# Side-chain swaps in a minibinder against a BLUF domain protein

The target is a BLUF domain-containing protein from Anaerolineales.

Target sequence: MLSIVYASSAVRLFTRSELVDLLEVSHTANNTHGITGMLLYRGGNFIQVIEGENEEVLQLYENIKADPRHKDVTLLTQDPITTRQFPDWSMGFRNLDKMTEEELAGYSDFLDNDFSPAFFKDKPTRAYILLLSFKDSMTD

Starting binder sequence: MSQEERLFKDFMRILKEYLPDYDIVFLNMRKKDGRYYFSFLREGDGREVKARLSAAEGDEEESERAIERLRELIEEALS

Co-folded model of the target and the binder:
């Protein structure tokens, strides 16, 4: 199996309905292809982890790179895995723009900076740690 | 269509119909220990609407009841 973490930017900010549609399509595609993962969004920027069979994950990443709604698609990590870290998540989504002050206090080192592909390119492990942190906080 | 696909489509249909003007704070879809879990938090007009539903894999009636409860909860929150 393969784990990919990537960052990207929206070419144009998604409307509410476009974001809902993106999540609906993403869940359906992930479920069909046995892919699990989590998506974080902040100010037009995305960080995502996807896990699954090698060919399925690589094909999904190629489809993401070809999507005209995304730009600056940046591979942060690509690791072979034997055990999923997000096994229960057909789609987990969190809008980090909506965090409260209390929630931000635990994540300020990550969220005080530009949440861009360029920022995370130098800090790929930090992106993965952030995804893992929100996995547990979203179980309820 | 599978139970999971029907449950997911009904869940998303209700969110689109009732909460089109609410921002997505989180949206979660997961399966654990033979149960489906769908949850959200939406925010708009100074209000928050938060709910979760679950249904056992293989229990179509529980899925239908969960969707009905979700609709009722949202309607009450918007009233």
């Amino acid at each position: 199996m393969l784990s990919i973490v990537y960052a990207s930017s929206a070419v144009r900010l998604f409307t509410r309905s476009e974001l809902v549609d993106l999540l609906e399509v993403s869940h359906t595609a992930n479920n069909t292809h046995g892919i699990t993962g989590m998506l974080l969004y902040r100010g037009g920027n995305f960080i995502q982890v996807i896990e699954g069979e090698n060919e399925e994950v690589l094909q999904l990443y190629e489809n993401i790179k070809a999507d005209p709604r995304h730009k600056d698609v940046t591979l942060l990590t690509q690791d072979p895995i034997t055990t999923r870290q997000f096994p229960d998540w057909s789609m987990g989504f969190r809008n980090l723009d909506k965090m409260t002050e209390e929630e931000l206090a635990g994540y300020s080192d990550f969220l005080d900076n530009d949440f861009s592909p360029a920022f995370f390119k130098d800090k790929p492990t930090r992106a993965y740690i952030l995804l893992l942190s929100f996995k547990d906080s979203m179980t309820d | 269509m599978s139970q999971e696909e029907r449950l997911f489509k009904d869940f998303m249909r209700i969110l689109k119909e009732y909460l089109p003007d609410y921002d997505i704070v989180f949206l979660n879809m997961r399966k654990k220990d033979g149960r489906y879990y769908f949850s959200f938090l939406r925010e708009g007009d100074g209000r928050e609407v938060k709910a979760r539903l679950s249904a056992a894999e293989g229990d179509e009636e529980e899925s239908e009841r969960a969707i009905e409860r979700l609709r009722e909860l949202i309607e009450e929150a918007l009233s």

The structures and binding effects described here are computed, so they are plausible estimates rather than measurements.

Round 1. Swapping I24E, E43V and R52K into the starting binder, the first reference, is predicted to destabilize the complex severely. Binder I24, on strand 1, normally lies against target L19, V20 and F93, while E43 on strand 2 forms a salt bridge with target K98. The variant cannot be placed reliably, so its contacts are unknown. Burying a carboxylate among hydrophobic residues is a likely cost, and valine cannot keep the salt bridge.

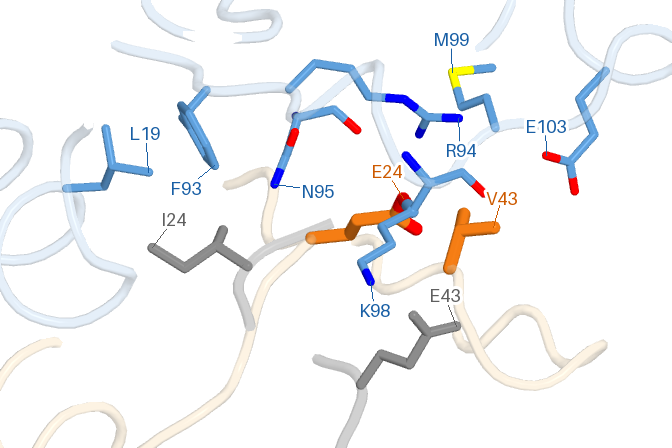
I24E and E43V with target L19, F93 and K98, showing old side chains in gray, new ones in orange and target residues in blue. These views use one predicted model apiece and draw its polar contacts as dashes; some don't hold up in repeat predictions, and the text doesn't count them.

Round 2. For D23N with N28H, both on strand 1, the predicted effect is strongly negative. Binder D23 pairs with the positive charges of target R16 and K98. Asparagine stays against both and hydrogen-bonds to R16, but gives up the salt bridges. Binder H28 keeps the contact with target W89 and adds M138, while binder R30 loses its salt bridge to target D88. The lost charge pairs plausibly outweigh the added contact.

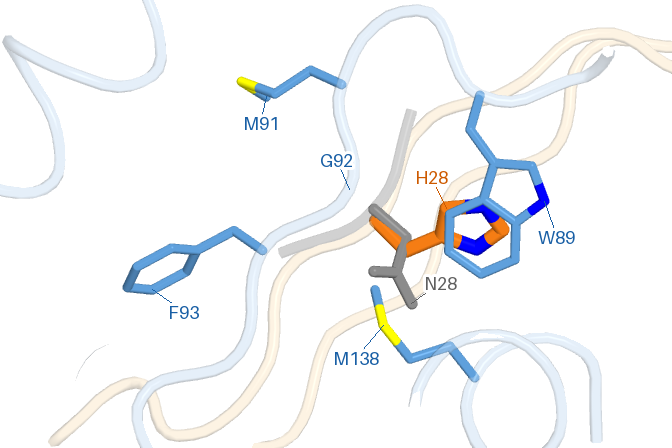
N28H with target W89, F93 and M138.

Round 3. L27D and E43R together are predicted to destabilize the complex greatly. In the reference, binder L27 rests on target L23 and pairs its backbone with target F93. No dependable arrangement emerges for the variant. Aspartate would bring charge to a nonpolar site, and arginine at 43 would face the like charge of target K98, so either could be responsible.

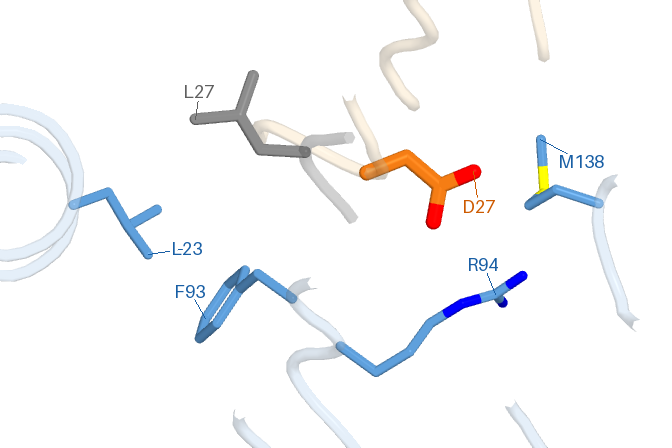
L27D with target L23, F93 and R94.

Round 4. The combination M12L, L27Y and K32S has a large negative predicted effect. Binder L12, on helix 1, touches target E24 as methionine did, while S32 gives up the contact with target D88. Y27 reaches target M91 and F93 as well as L23, but nearby binder M29 loses a hydrogen bond to target S90 and its contact with M91. The bulky ring may gain its contacts by unsettling the rest of strand 1.

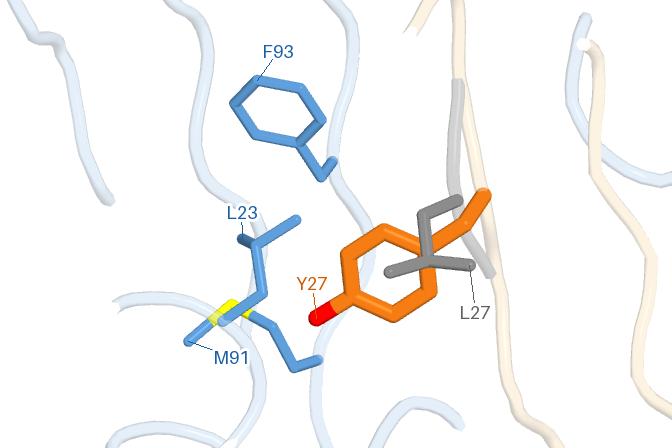
L27Y with target L23, M91 and F93.

Round 5. With D23Y and R30H, the complex is predicted to be much less stable. Like asparagine, tyrosine at 23 hydrogen-bonds to target R16 but cannot form salt bridges with R16 and K98. Binder R30 had lain against target D88 and W89, pairing with the charge of D88 and bonding to the T139 backbone, whereas histidine only grazes D88 and W89. Binder M29 also loses its backbone pairing with target S90 and M91, suggesting that this end of the strand loosens.

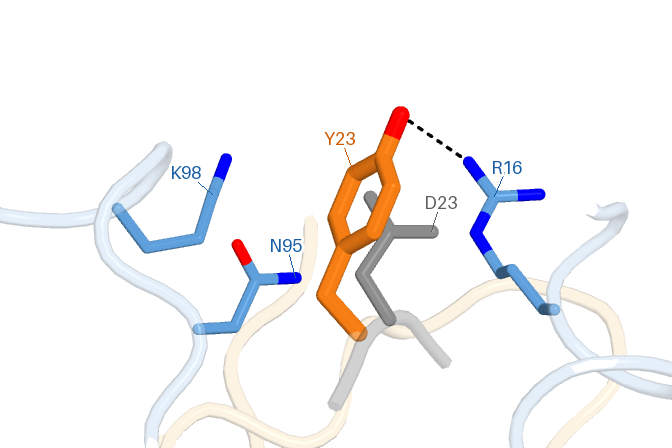
D23Y with target R16, N95 and K98.

Round 6. L27Y, this time with R42L, is predicted to destabilize the complex markedly. Binder position 42, on strand 2, loses only a faint contact with target V20. Y27 lies against target L23 and F93, but binder I24 leaves target L19 and F93, and binder M29 loses its backbone bond with target S90. Disturbance along the strand in both tyrosine variants suggests that the ring is too large here.

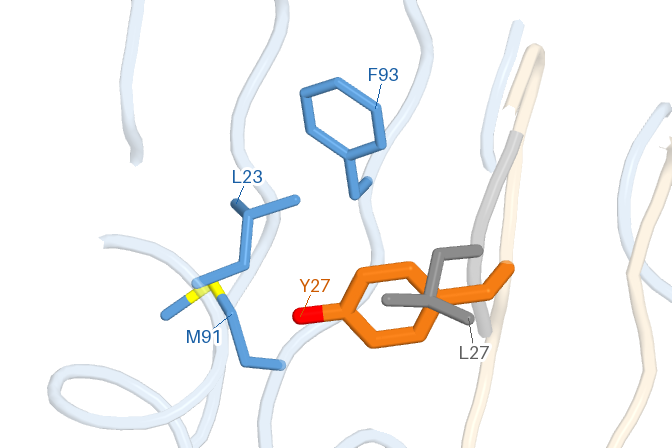
L27Y with target L23, M91 and F93.

Round 7. The predicted effect of E4R, Y22F and L27A is strongly negative. Binder R4, on helix 1, gains hydrogen bonds to target N31 and S90, and loop residue 22 remains marginal. A27 keeps the backbone bond with target F93 but no longer reaches L23, and binder R30 loses its salt bridge to target D88. Alanine probably leaves a gap that the new polar contacts do not offset.

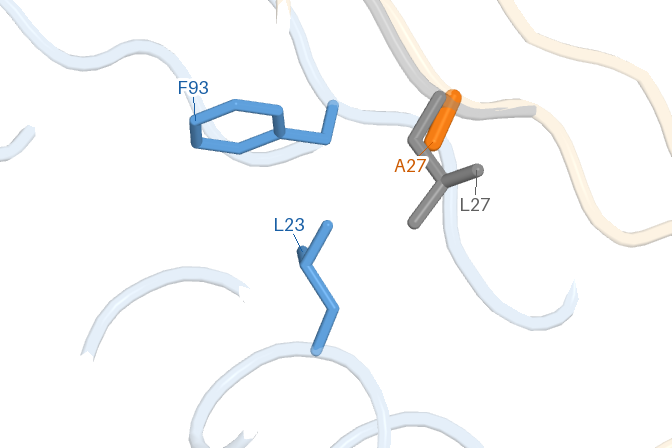
L27A with target L23 and F93.

Round 8. D23W plus L27F is predicted to destabilize the complex severely. The variant has no trustworthy modelled position on the target. Tryptophan removes the charge that pairs with target R16 and K98, and phenylalanine puts another ring beside target L23. Both resemble earlier unfavorable swaps, but their shares cannot be separated.

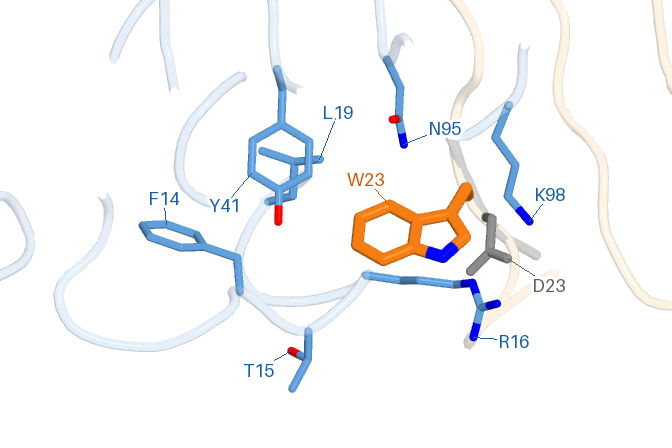
D23W with target R16, L19, N95 and K98.

Round 9. F26Y, N28D and R30I are together predicted to stabilize the complex, and this design becomes the reference. Binder Y26 lies along target R94 as phenylalanine did. D28 keeps the contact with target W89 and adds a salt bridge to R94. I30 gives up arginine's polar bonds but stays against target D88 and W89, and its branched side chain suits a strand. The new charge pair is an attractive explanation, though no variant isolates it.

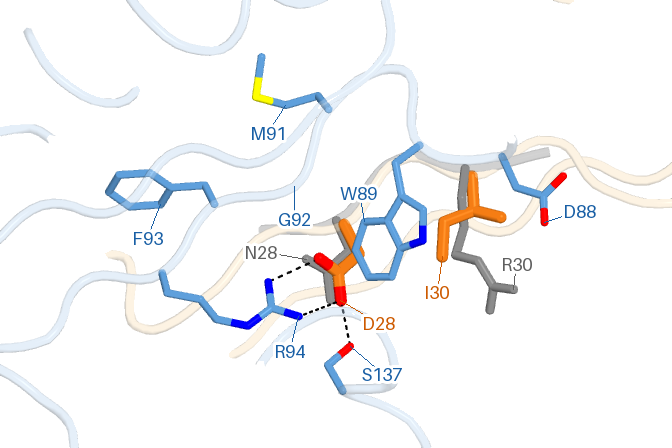
N28D and R30I with target D88, W89 and R94.

Round 10. Adding K16R, L27I and I30G has a negative predicted effect. Binder R16, on helix 1, retains lysine's salt bridges to target D21 and E24, and I27 retains leucine's contacts with target L23 and F93. The clearest change is at binder position 30, where glycine loses the snug contact with target D88 and W89. That loss and glycine's flexibility may explain the result, although the altered branching at 27 could contribute.

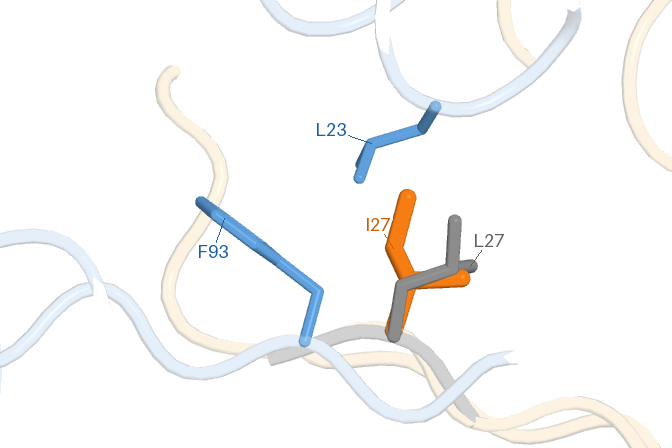
L27I with target L23 and F93.

Round 11. K32H with R52E is predicted to leave stability essentially unchanged, and the reference stands. Binder H32 stays against target D88 and adds a hydrogen bond to it. Position 52, on strand 3, has no lasting target contact with either side chain. An extra hydrogen bond may bring little when it must compete with water.

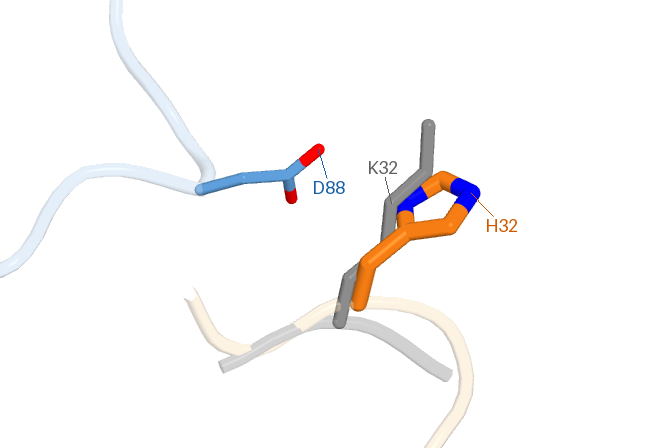
K32H with target D88.

Round 12. For K16R with R65E, the predicted effect is positive, and both swaps enter the reference. Binder R16 lies on target V20 and pairs with D21 and E24, just as lysine did. E65, on helix 2, has no sustained target contact. Elsewhere, binder E4 gains hydrogen bonds to target H27 and S90. Helix 1 may sit better, but contacts at the swapped positions do not explain the gain, and K16R was also part of the unfavorable round 10.

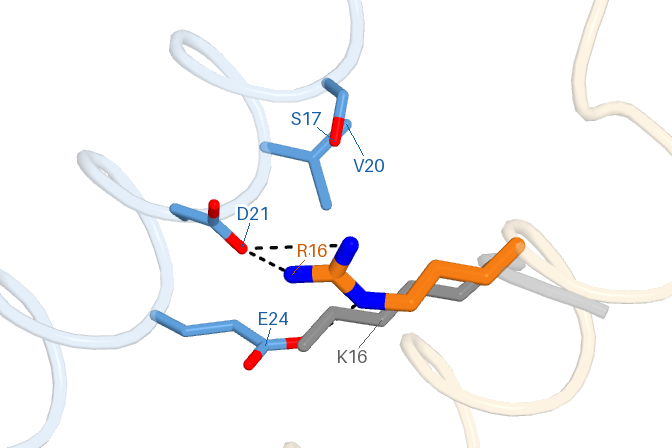
K16R with target V20, D21 and E24.

Round 13. I24Y, V25E and L27H are predicted to destabilize the complex greatly. In the reference, binder I24 sits among target L19, V20, L23 and F93, while binder V25 and L27 pair their backbones with target N95 and F93. The variant yields no reliable arrangement. Replacing three aliphatic side chains with larger or more polar ones probably disrupts this central stretch.

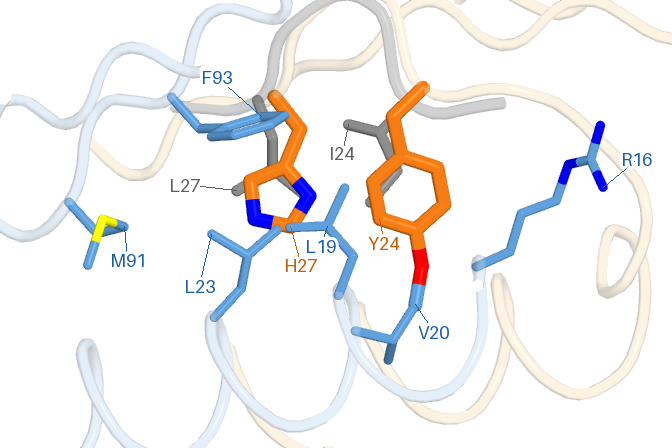
I24Y and L27H with target L19, V20, L23 and F93.

Round 14. A large negative effect is predicted for E4R, I24V and V25F. Binder R4 loses glutamate's hydrogen bonds to target H27 and S90, while F25 preserves valine's contacts with target N95 and K98. V24 still touches target F93 but no longer reaches L19, V20 or L23. Valine is only one carbon smaller than isoleucine, so this site may need precise filling, although the loss at position 4 may matter too.

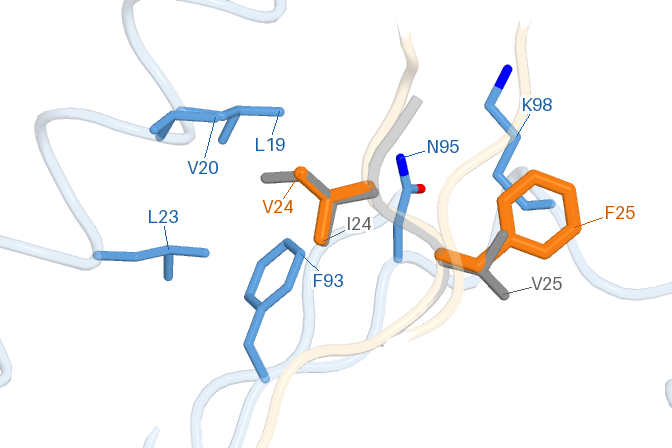
I24V and V25F with target L19, V20, L23, F93 and K98.

Round 15. The swaps E4K, E5H and R42M are predicted to destabilize the complex. Binder K4 trades hydrogen bonds with target H27 and S90 for one with N31, H5 gains a bond to target T28, and M42 stays clear of the target. Meanwhile binder I24 loses target L19 and V20 and its hydrogen bond to N95. The new contacts on helix 1 seem to come at the expense of the hydrophobic center.

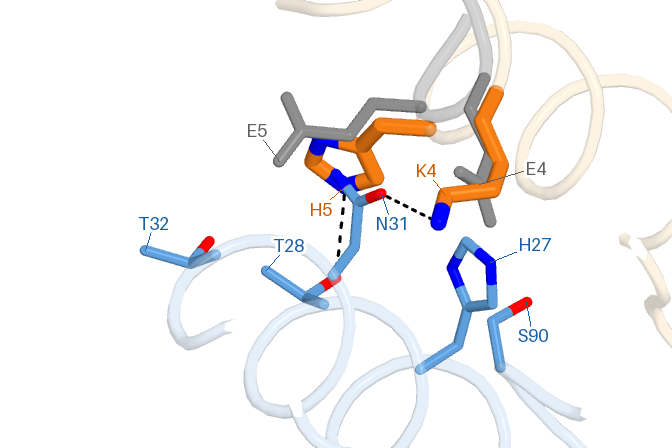
E4K and E5H with target H27, T28, N31 and S90.

Round 16. Y26H with D28E gives a negative predicted effect. Binder H26 still lies along target R94. E28 keeps target W89 and reaches M138, but the salt bridge to R94 disappears. Although the charge is conserved, the longer side chain apparently places it less well. The smaller ring at 26 may also contribute.

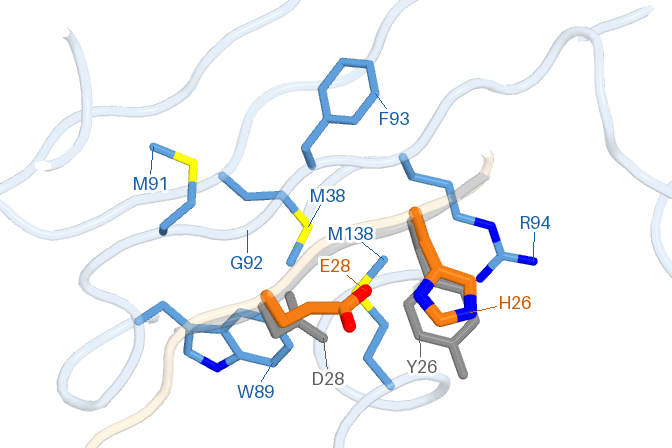
D28E and Y26H with target W89, R94 and M138.

Round 17. With Y26F, I30R and Y37E, the complex is predicted to be far less stable. The first two restore starting residues. Binder F26 stays on target R94, and R30 lies against target D88 and W89 without recovering its salt bridge. Binder E4 also loses its bonds to target H27 and S90. Position 37, on strand 2, has no steady contact before or after, so the interface only partly explains a loss this large. Removing that tyrosine might disturb the binder's own fold.

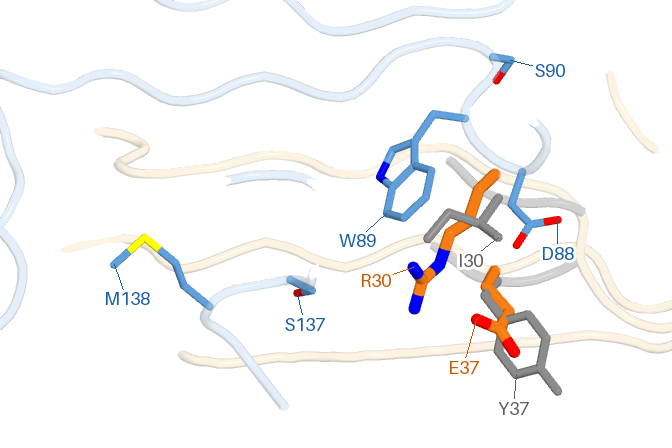
I30R and Y37E with target D88, W89 and M138.

Round 18. S2N and L27R are predicted to destabilize the complex strongly. Binder position 2 only brushes target N31 in either form. R27 finds a salt bridge with target E103 but comes close to the like charge of R94 and loses the backbone bond with F93. Binder I24 and M29 lose bonds to target N95 and S90 as well. One charge pair appears to be poor compensation for disrupted strand pairing.

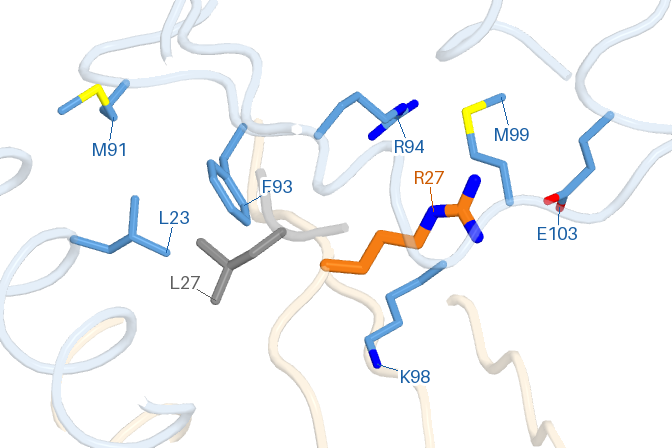
L27R with target F93, R94 and E103.

Round 19. L41K, R42Y and L53V have a positive predicted effect and are carried forward. Binder K41, on strand 2, forms a salt bridge with target E103, where leucine had no regular target contact. Y42 only skims target V20, and V53 remains off the interface. Binder V25 gains contact with target M99, and binder R52 pairs with target D140. Reaching E103 from strand 2 leaves the strand pairing intact, which may explain the benefit, though the swaps are not tested separately.

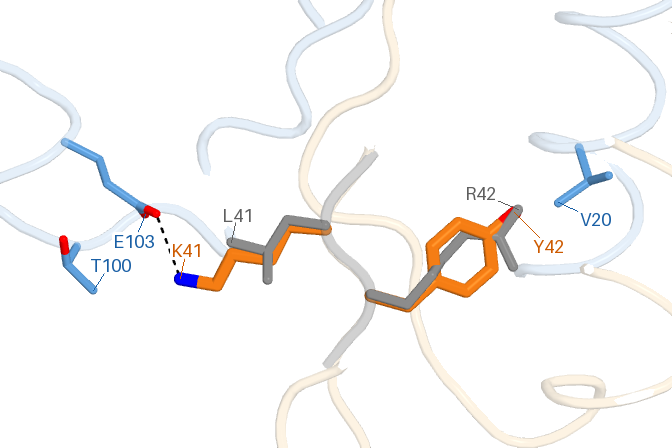
L41K and R42Y with target V20, T100 and E103.

The design from round 19 is the best overall. It carries K16R, F26Y, N28D, R30I, L41K, R42Y, L53V and R65E, and is predicted to form a much more stable complex than the starting binder, with a confidently modelled interface.

Final binder sequence: MSQEERLFKDFMRILREYLPDYDIVYLDMIKKDGRYYFSFKYEGDGREVKARVSAAEGDEEESEEAIERLRELIEEALS

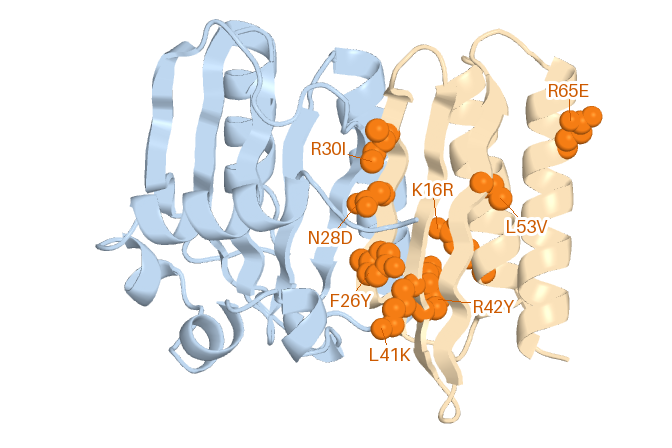
The final complex, with the target in pale blue, the binder in pale orange and side chains that differ from the start as orange spheres.

The predictions favor a binder whose first strand pairs with the target backbone, with binder V25, L27, M29 and K31 meeting target N95, F93, S90 and M91, and D88 respectively. Medium aliphatic side chains suit the center: isoleucine at 24 against target L19 and F93, and leucine at 27 against target L23. Every variant altering either position is predicted to be less stable, though each includes other swaps.

Around this center, the predictions favor complementary charges: aspartate at binder 23 for target R16 and K98, aspartate at 28 for R94, a positive residue at 16 for D21 and E24, and lysine at 41 for E103. The preferred designs also have tyrosine at 26 along target R94, isoleucine at 30 against W89, and, on helix 1, F8 against H27 with E4 bonding to H27 and S90. The changes to avoid are rings, charges or smaller side chains at 24 and 27, neutral residues at 23, and any new contact bought at the expense of the backbone pairing.